# Designing a minibinder for a DUF177 domain-containing protein

A leucine sits on a helix of the target, offering a greasy side chain in a site bordered by acidic loops. The target is a DUF177 domain-containing protein from a candidate division KSB1 bacterium, and the binder is a helical protein of 72 residues.

Target sequence: MLTFQAILEDVAVVKLNFAAIKEGHSCLELDVASVDIDLAEFIEFAYPVHIVHHLDKVSNEIYVKTTLSTSVNLECDVCLDSYKLDLRETIDTILTKDSELVDRGEEEVYLISDSTTEIDITDSIRQSLLLAIPYKKICRENCKGLCPICGVNFNHEQCTCANEKTDSRWEALKNITFENK

Starting binder: NRRRRRELEKLLYELRFEYNKFILFASLNGGFYDIFDDPDEAEEFAEEFHEEFKKEFKKEFRELRRELRRSQ

Predicted structure:
């Protein structure tokens, strides 16, 4: 049996509302929580997403450029430090009455009618942000990394493993004498 | 349907990071980076490969969104 609260939380929806848009350029701006776009299950996305829609209404089409700004918590691939990365992404969307455009090409295209006042772009926003996380996660430009012997993080600490490894193992080899042939 | 969509999204997201681990593993075992004499050339190739991989994921996500809209 679903609770009333569980039913309300089952749908995460961000809608682009264009009912009051004038011919020409318009701008719509909002903030959403990660839960509102189904990002909460991705632990990296712990911050609000700032959304700005720039709309250009021309005749029977609306061209929408959506800018997304947020931050993510990541782990450095080199030194394992936790760090915060700012993300800025852009989505281009076309709203059209021409049904022949909707299923072709590589553009994000929505079919609208005279009665359409909004479209749901939640999936487009979420997926754009998921793809925005870089494949190389490096905390800083000149990350010093970890000691391969003891694992200390050279960005914060120093160790003596280089001296110990160099001096002890090399000196032991230098003192080896061959008494047999 | 939304549940299956979300499961696919999570799979593709995690697959991208497993792919990065695979590239690193291949490099350490005399793989991908041993083909190139110049480390900068190897890095440039890896970056281009990852951009193509991202482009393919973007395409798959777009097709999933189109299919969902058709079913409504």
């Amino acid at each position: 049996m679903l609770t009333f609260q569980a039913i309300l939380e089952d749908v995460a929806v961000v809608k682009l509302n264009f009912a009051a848009i004038k011919e020409g350029h318009s701008c719509l701006e909002l903030d959403v929580a990660s839960v509102d776009i189904d990002l909460a299950e991705f632990i990296e996305f712990a911050y609000p997403v700032h959304i700005v829609h720039h709309l250009d209404k021309v005749s029977n089409e609306i061209y929408v450029k959506t800018t997304l700004s947020t931050s993510v918590n990541l782990e450095c691939d080199v030194c394992l430090d936790s760090y915060k990365l700012d993300l800025r992404e852009t989505i281009d969307t076309i709203l059209t009455k021409d049904s022949e455009l909707v299923d072709r090409g590589e553009e994000e295209v929505y079919l609208i009618s005279d009665s359409t006042t909004e479209i749901d772009i939640t999936d487009s926003i979420r997926q754009s942000l998921l793809l925005a996380i870089p494949y190389k996660k490096i905390c800083r430009e000149n990350c010093k990394g970890l000691c391969p012997i003891c694992g200390v993080n050279f960005n914060h600490e120093q160790c003596t493993c280089a001296n110990e490894k160099t001096d002890s193992r090399w000196e032991a080899l230098k003192n080896i004498t061959f008494e047999n042939k | 349907n939304r549940r299956r969509r979300r499961e696919l999204e999570k799979l593709l997201y995690e697959l991208r990071f497993e792919y990065n681990k695979f590239i690193l593993f291949a490099s350490l075992n005399g793989g991908f980076y041993d083909i190139f004499d110049d480390p900068d050339e190897a890095e440039e190739f890896a970056e281009e490969f990852h951009e193509e991989f991202k482009k393919e994921f973007k395409k798959e996500f777009r097709e999933l969104r189109r299919e969902l809209r058709r079913s409504q």

All structures and binding effects here are model predictions, and experiments might show otherwise. Each candidate changes the binder and is compared with the reference, the best design so far, which stays until a candidate improves on it.

## Tryptophan in place of Glu9

Problem: Does a large aromatic suit this position on the binder's first helix?

Solution: The calculation disfavors it. Glu9 forms a salt bridge with target Arg126 and hydrogen-bonds to target Gln127. The candidate cannot be placed reliably, but losing the charge pair is a plausible cost.

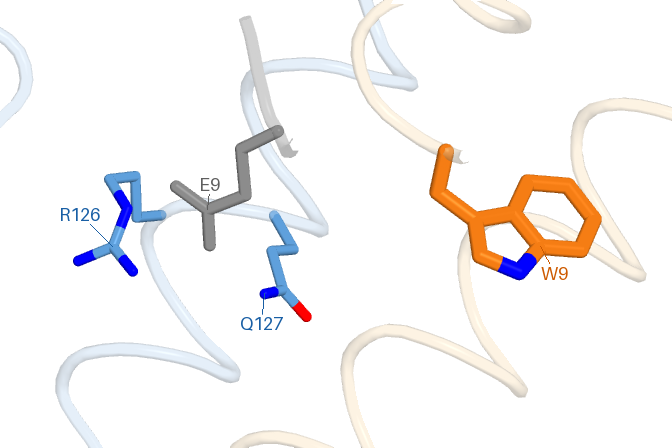
Tryptophan (orange) in place of Glu9 (gray), overlaid on the reference beside target Arg126 and Gln127 (blue). Dashes in these pictures mark polar contacts in a single prediction; only those that persist from model to model count as bonds in the text.

## Lysines in place of Arg16 and Phe61

Problem: What happens with a new lysine on each of the first and third helices?

Solution: The pair is computed to be strongly unfavorable. Arg16 hydrogen-bonds to the backbone of target Leu131 and Ile133, while Phe61 rests against target Gln127 and Leu131. A charge beside that leucine may be costly, but the geometry is uncertain and neither change is isolated.

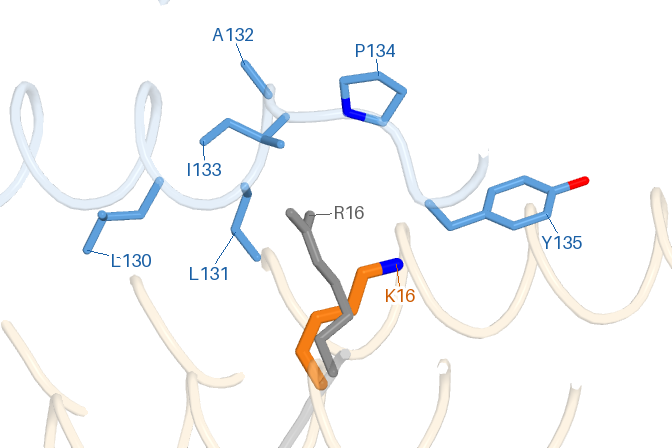
Lysine in place of Arg16, overlaid near target Leu131 and Ile133.

## Isoleucine in place of Arg66

Problem: How does a branched hydrocarbon fare late in the third helix?

Solution: It is computed to be unfavorable. Arg66 hydrogen-bonds to the target backbone at Arg104, Gly105 and Glu107. Isoleucine's side chain cannot do so, which may explain the result, although no dependable structure emerges.

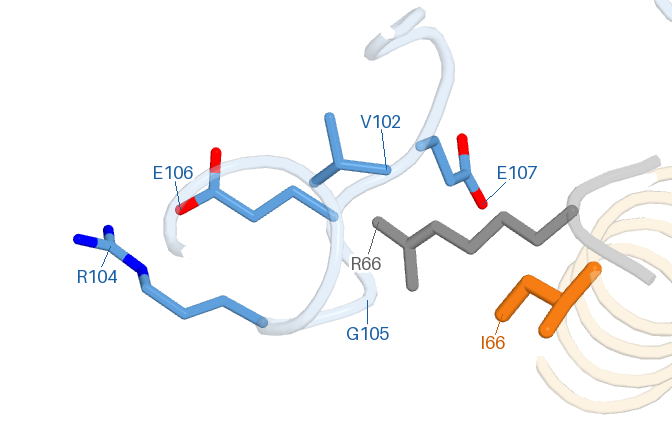
Isoleucine in place of Arg66, near target Arg104, Gly105 and Glu107.

## Proline, tyrosine and alanine in place of Glu43, Phe61 and Arg62

Problem: What do these changes along the third helix do together?

Solution: The calculation strongly disfavors them. Glu43 pairs with target Lys136, and Arg62 hydrogen-bonds to the backbone of target Glu106. Both side chains disappear, proline may disturb the helix, and tyrosine adds a hydroxyl near target Leu131. With placement uncertain, any could contribute.

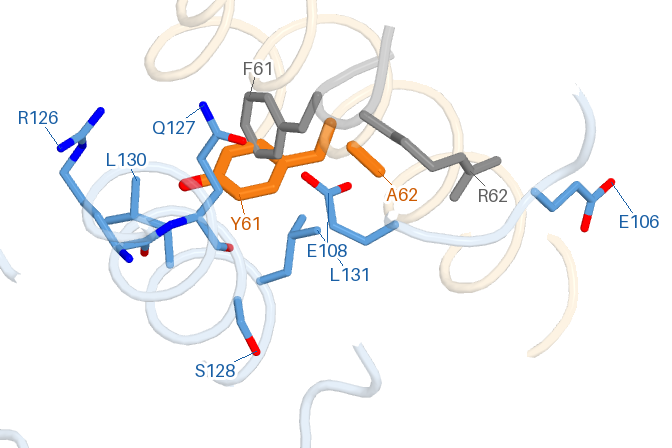
Tyrosine and alanine in place of Phe61 and Arg62, overlaid near target Glu106, Gln127 and Leu131.

## Phenylalanine and leucine in place of His50 and Arg62

Problem: Is a more hydrophobic third helix preferable?

Solution: This version is computed to be unfavorable. His50 lies against target Tyr135, and Arg62 against target Glu106. Leucine seems a poor partner for an acidic loop, but there is no reliable complex to check.

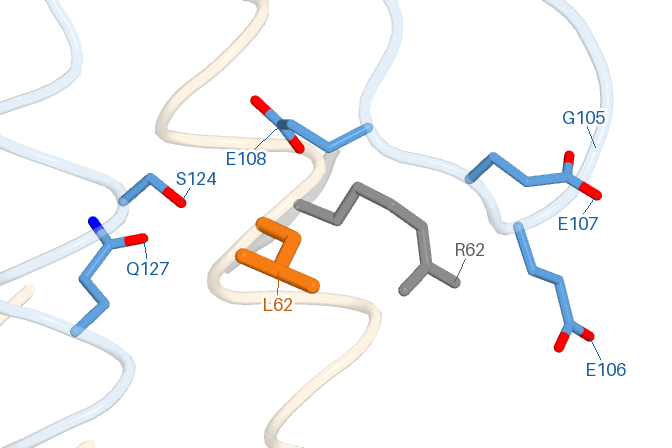
Leucine in place of Arg62, overlaid near target Glu106 and Glu108.

## Leucine and alanine in place of Lys54 and Arg65

Problem: What follows when these positive charges become nonpolar?

Solution: The candidate is disfavored by the calculation, and its position is unresolved. Lys54 touches target Leu131, which leucine might also do. Alanine, however, cannot reproduce Arg65's salt bridge to target Glu108 or hydrogen bond to target Gln127, a possible source of the loss.

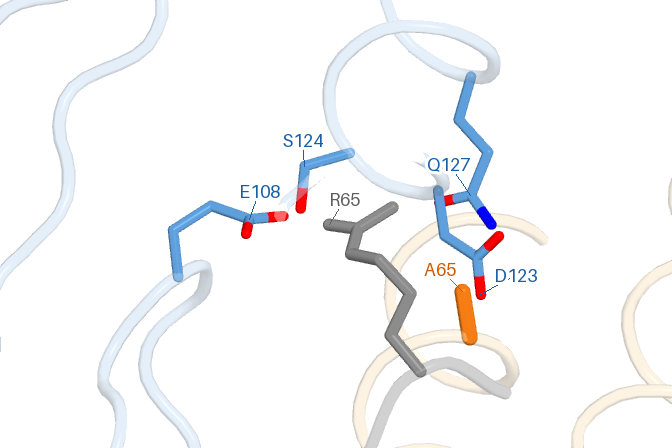
Alanine in place of Arg65, near target Glu108 and Gln127.

## Lysine, tyrosine and arginine in place of Glu9, Ala46 and Glu47

Problem: How do two charge reversals and an added ring fare?

Solution: Together they are computed to be strongly unfavorable. Ala46 has no lasting target contact, and Glu47 only grazes target Tyr135 and Lys136. Lys9 could repel target Arg126, and Arg47 target Lys136, though no trustworthy arrangement confirms either.

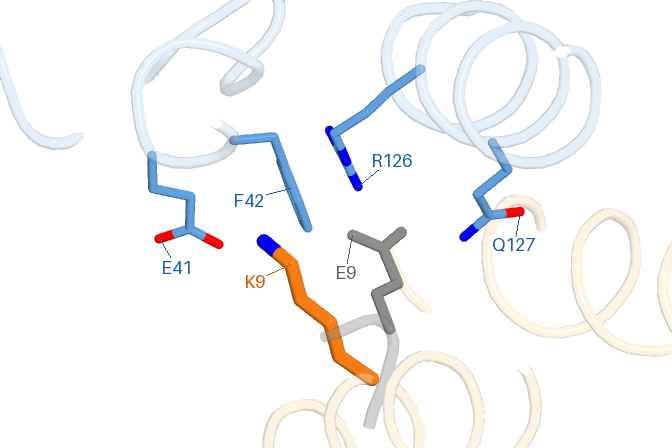
Lysine in place of Glu9, overlaid near target Glu41 and Arg126.

## Glutamate and methionine in place of Arg6 and Arg62

Problem: What if one arginine turns acidic and another nonpolar?

Solution: The calculation disfavors this by a wide margin and settles on no clear placement. Arg6 forms salt bridges with target Asp38 and Glu41, which would probably repel glutamate. Methionine also gives up Arg62's hydrogen bond, so the cost may be shared.

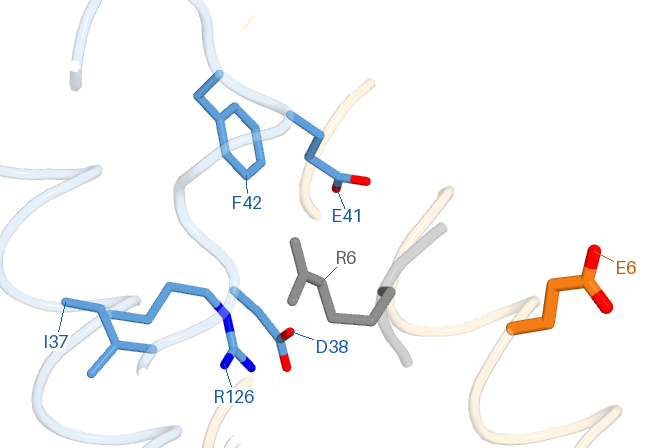
Glutamate in place of Arg6, overlaid near target Asp38 and Glu41.

## Lysine in place of Ala46

Problem: Does a long, charged side chain suit this third-helix position?

Solution: It is computed to be strongly unfavorable. Ala46 makes no persistent contact with the target and the candidate cannot be positioned with confidence, so the contacts leave this unexplained.

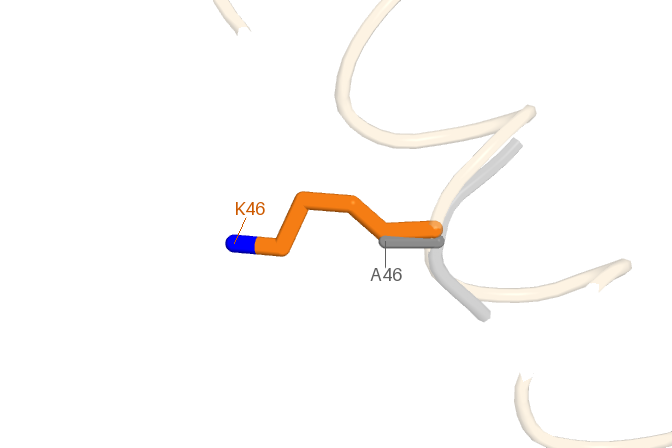
Lysine in place of Ala46, overlaid on the reference, with no target residue close enough to draw.

## Lysine in place of Arg65

Problem: What happens when the charge stays but its shape changes?

Solution: The calculation disfavors the change. Arg65 lies across target Asp123 and Ser124 while bonding to target Glu108 and Gln127. Lysine's placement is uncertain, but its single amine probably cannot serve both partners as arginine's broad guanidinium group does.

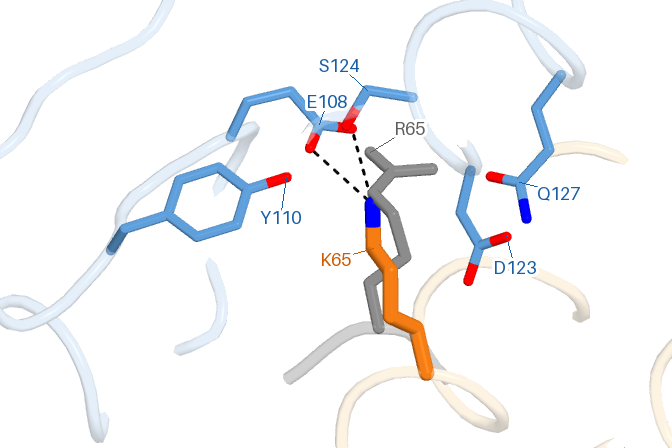
Lysine in place of Arg65, near target Glu108, Ser124 and Gln127.

## Lysine in place of Phe17

Problem: How does trading a ring for a charge on the first helix fare?

Solution: It is favored by the calculation. Phe17 leans on target Lys137, whereas Lys17 forms a salt bridge with target Glu44. That pairing apparently outweighs losses elsewhere: Phe57 leaves target Leu131, and Arg70 leaves target Asp103. Lys17 joins the reference.

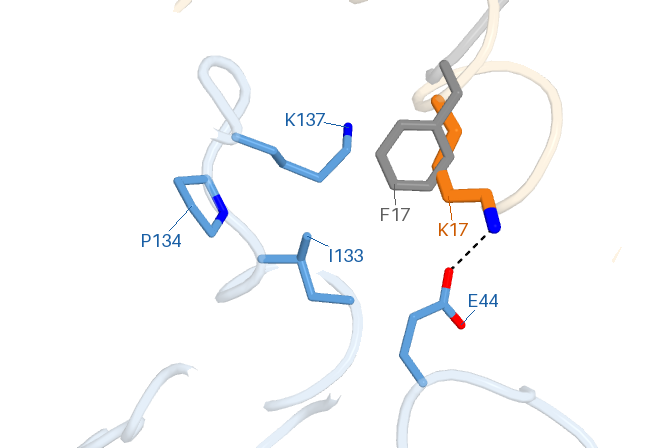
Lysine in place of Phe17, near target Glu44 and Lys137.

## Tyrosine, lysine and asparagine in place of Glu9, Arg62 and Arg65

Problem: How does the new reference respond to this combination?

Solution: The result is computed to be strongly unfavorable, with no reliable geometry. Arg62 touches target Glu106, as lysine might. The other changes remove salt bridges to target Arg126 and Glu108 and replace both Glu9 and Arg65 as partners of target Gln127, plausibly undoing that polar network.

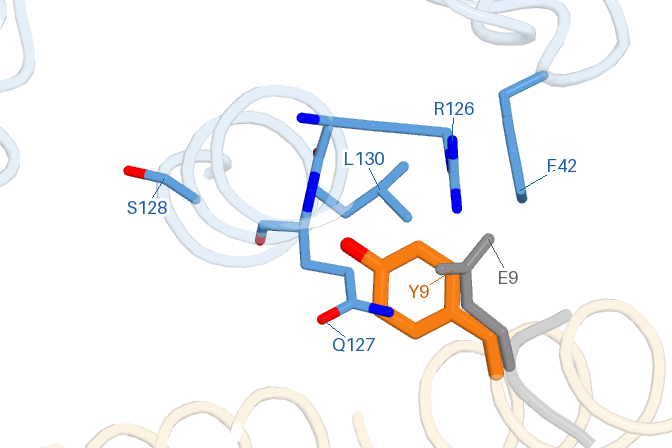
Tyrosine in place of Glu9, overlaid near target Arg126, Gln127 and Leu130.

## Leucine and valine in place of Arg5 and Ile23

Problem: What comes of removing a charge and trimming a side chain on the first helix?

Solution: The calculation favors the pair, and both are carried forward. Neither original residue steadily touches the target, nor does Val23, but Leu5 meets target Asp123. The binder shifts: Arg2 pairs with that aspartate and Leu12 reaches target Leu130, while Tyr13 leaves that leucine and Lys17 loses its salt bridge. The gain may come from this repositioning.

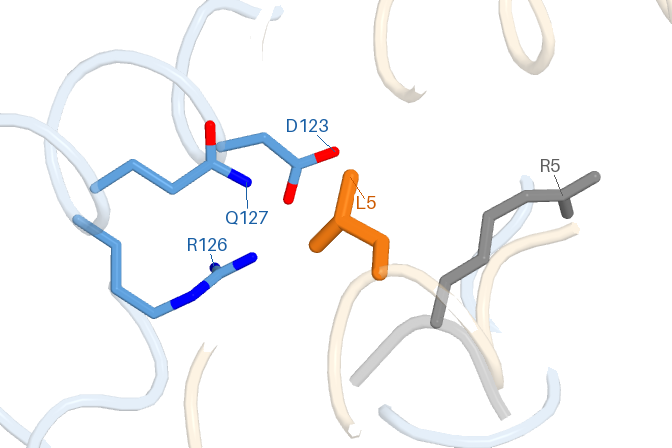
Leucine in place of Arg5, near target Asp123 and Arg126.

## Glutamine and lysine in place of Glu9 and Glu43

Problem: What if one acid is neutralized and another reversed?

Solution: This is strongly disfavored by the calculation. Glu9 pairs with target Arg126, and Glu43 with target Lys136. Glutamine can hydrogen-bond but lacks the charge, and Lys43 may repel target Lys136. Without a dependable structure, both remain inferences.

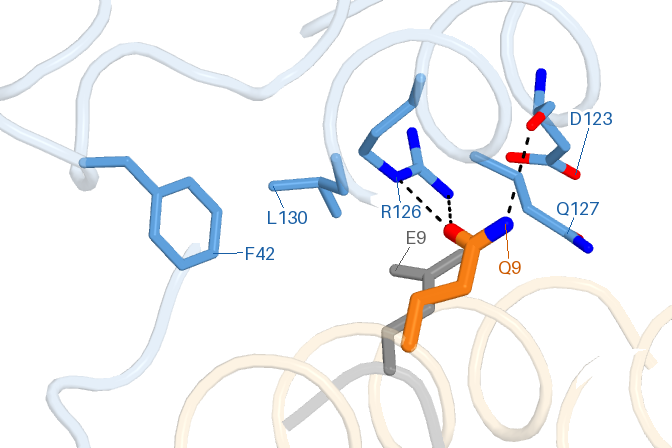
Glutamine in place of Glu9, near target Arg126 and Gln127.

## Isoleucine and glutamine in place of Glu9 and Glu47

Problem: Do uncharged side chains suit these two positions?

Solution: They are computed to be strongly unfavorable, and the complex is poorly defined. In the reference, Glu47 touches target Tyr135 and Glu9 touches target Leu130. Isoleucine might suit that leucine, but it forfeits Glu9's salt bridge, as does every replacement tried there.

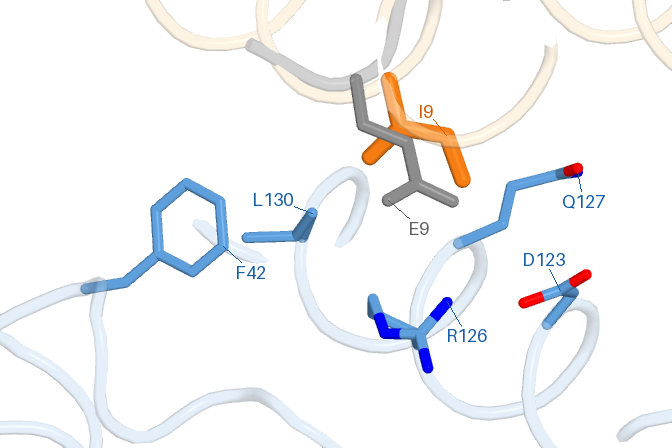
Isoleucine in place of Glu9, near target Arg126 and Leu130.

## Arginine, isoleucine and arginine in place of Lys10, Arg16 and Glu60

Problem: How does this redistribution of charge fare?

Solution: It is computed to be favorable, and all three changes enter the reference. Lys10 only brushes target Phe42, whereas Arg10 rests against it and pairs with target Glu41. Ile16 gives up hydrogen bonds to the target backbone but keeps contact with target Leu131, a natural hydrophobic partner. Position 60 still makes no steady contact.

As the binder shifts, Lys17 regains target Glu44, Tyr13 regains target Leu130, and Asn20 hydrogen-bonds to the backbone of target Ile133, while Leu5 and Leu12 lose their contacts. No single change can take the credit.

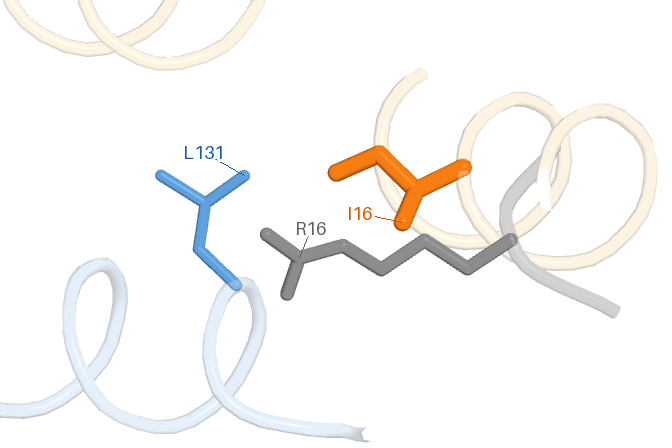
Isoleucine in place of Arg16 beside target Leu131, with the earlier binder overlaid on the new arrangement.

## Leucine in place of Phe61

Problem: What does a smaller hydrophobic side chain do here?

Solution: The calculation strongly disfavors it. Leu61 touches target Gln127 and Leu131 just as Phe61 does. Elsewhere, Asn20 loses its bond to target Ile133, and Arg69 gains one to the backbone of target Val109. These contacts hardly explain so large a drop; perhaps the flat ring fills the space better.

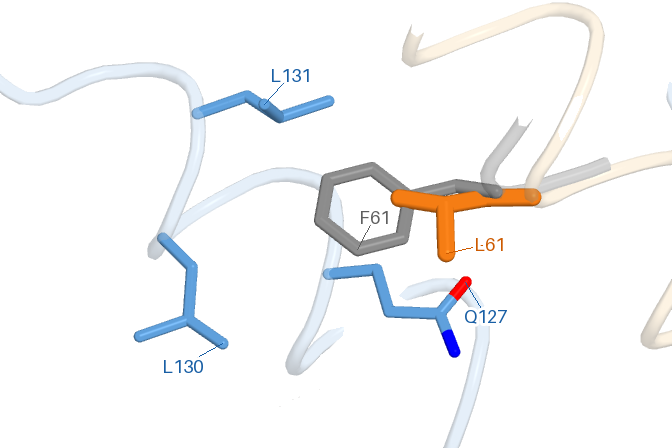
Leucine in place of Phe61, near target Gln127, Leu130 and Leu131.

## Histidine and phenylalanine in place of Tyr19 and His50

Problem: What comes of exchanging one ring for another on each contacting helix?

Solution: The pair is computed to be unfavorable. Unlike Tyr19, His19 reaches target Tyr135, and Phe50 keeps His50's contact with that ring. The binder shifts, bringing Leu12 onto target Leu130 and Leu131 but lifting Tyr13 and Ile16 off them. Glu9 also approaches the like-charged target Asp123. These costs may outweigh the new packing.

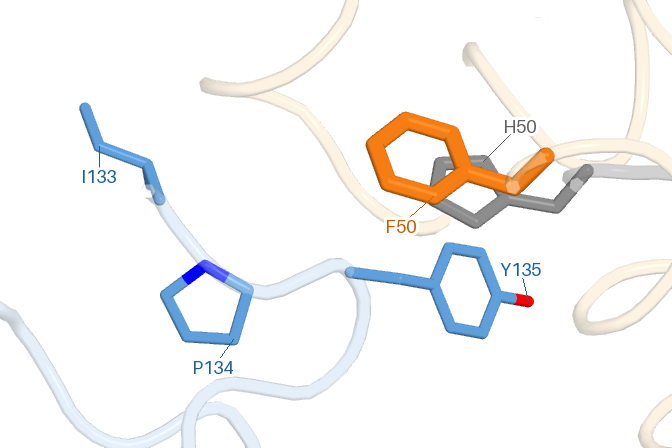
Phenylalanine in place of His50 near target Pro134 and Tyr135, with the earlier binder overlaid on the new arrangement.

## The resulting design

The best design has leucine in place of Arg5, arginine in place of Lys10, isoleucine in place of Arg16, lysine in place of Phe17, valine in place of Ile23 and arginine in place of Glu60. The calculation strongly favors it over the start and predicts its interface with confidence.

Final binder: NRRRLRELERLLYELIKEYNKFVLFASLNGGFYDIFDDPDEAEEFAEEFHEEFKKEFKKRFRELRRELRRSQ

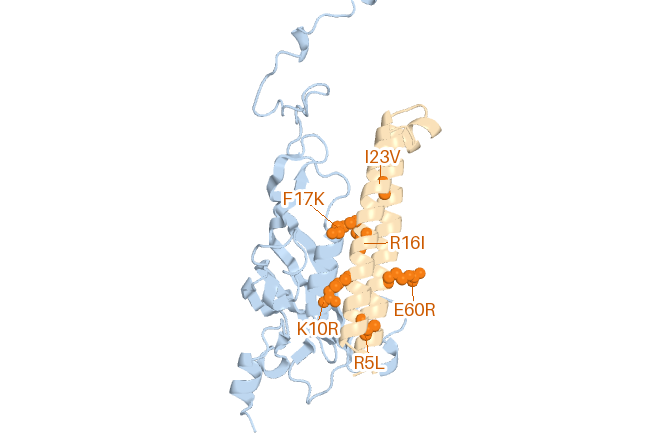
The final complex, with the target pale blue, the binder pale orange and the changed side chains as orange spheres.

## What does this target want?

The predictions favor a hydrophobic center surrounded by matched charges. Binder Tyr13, Ile16, Phe57 and Phe61 cover target Leu130 and Leu131, with phenylalanine preferred at 61. Binder Asn20, Val23 and His50 meet target Tyr135.

Around that center, they favor positive side chains at binder positions 6, 10 and 17, facing target Asp38, Glu41 and Glu44, and arginines at 65 and 66 for the target loop from Asp103 to Glu108. Binder Glu9 and Glu43 answer target Arg126 and Lys136. The evidence for positions 6, 10, 16 and 43 comes only from combined changes.

The predictions argue against removing the acid at 9, putting lysine at 46, or assuming that similar side chains are interchangeable: lysine in place of Arg65 and leucine in place of Phe61 are both disfavored.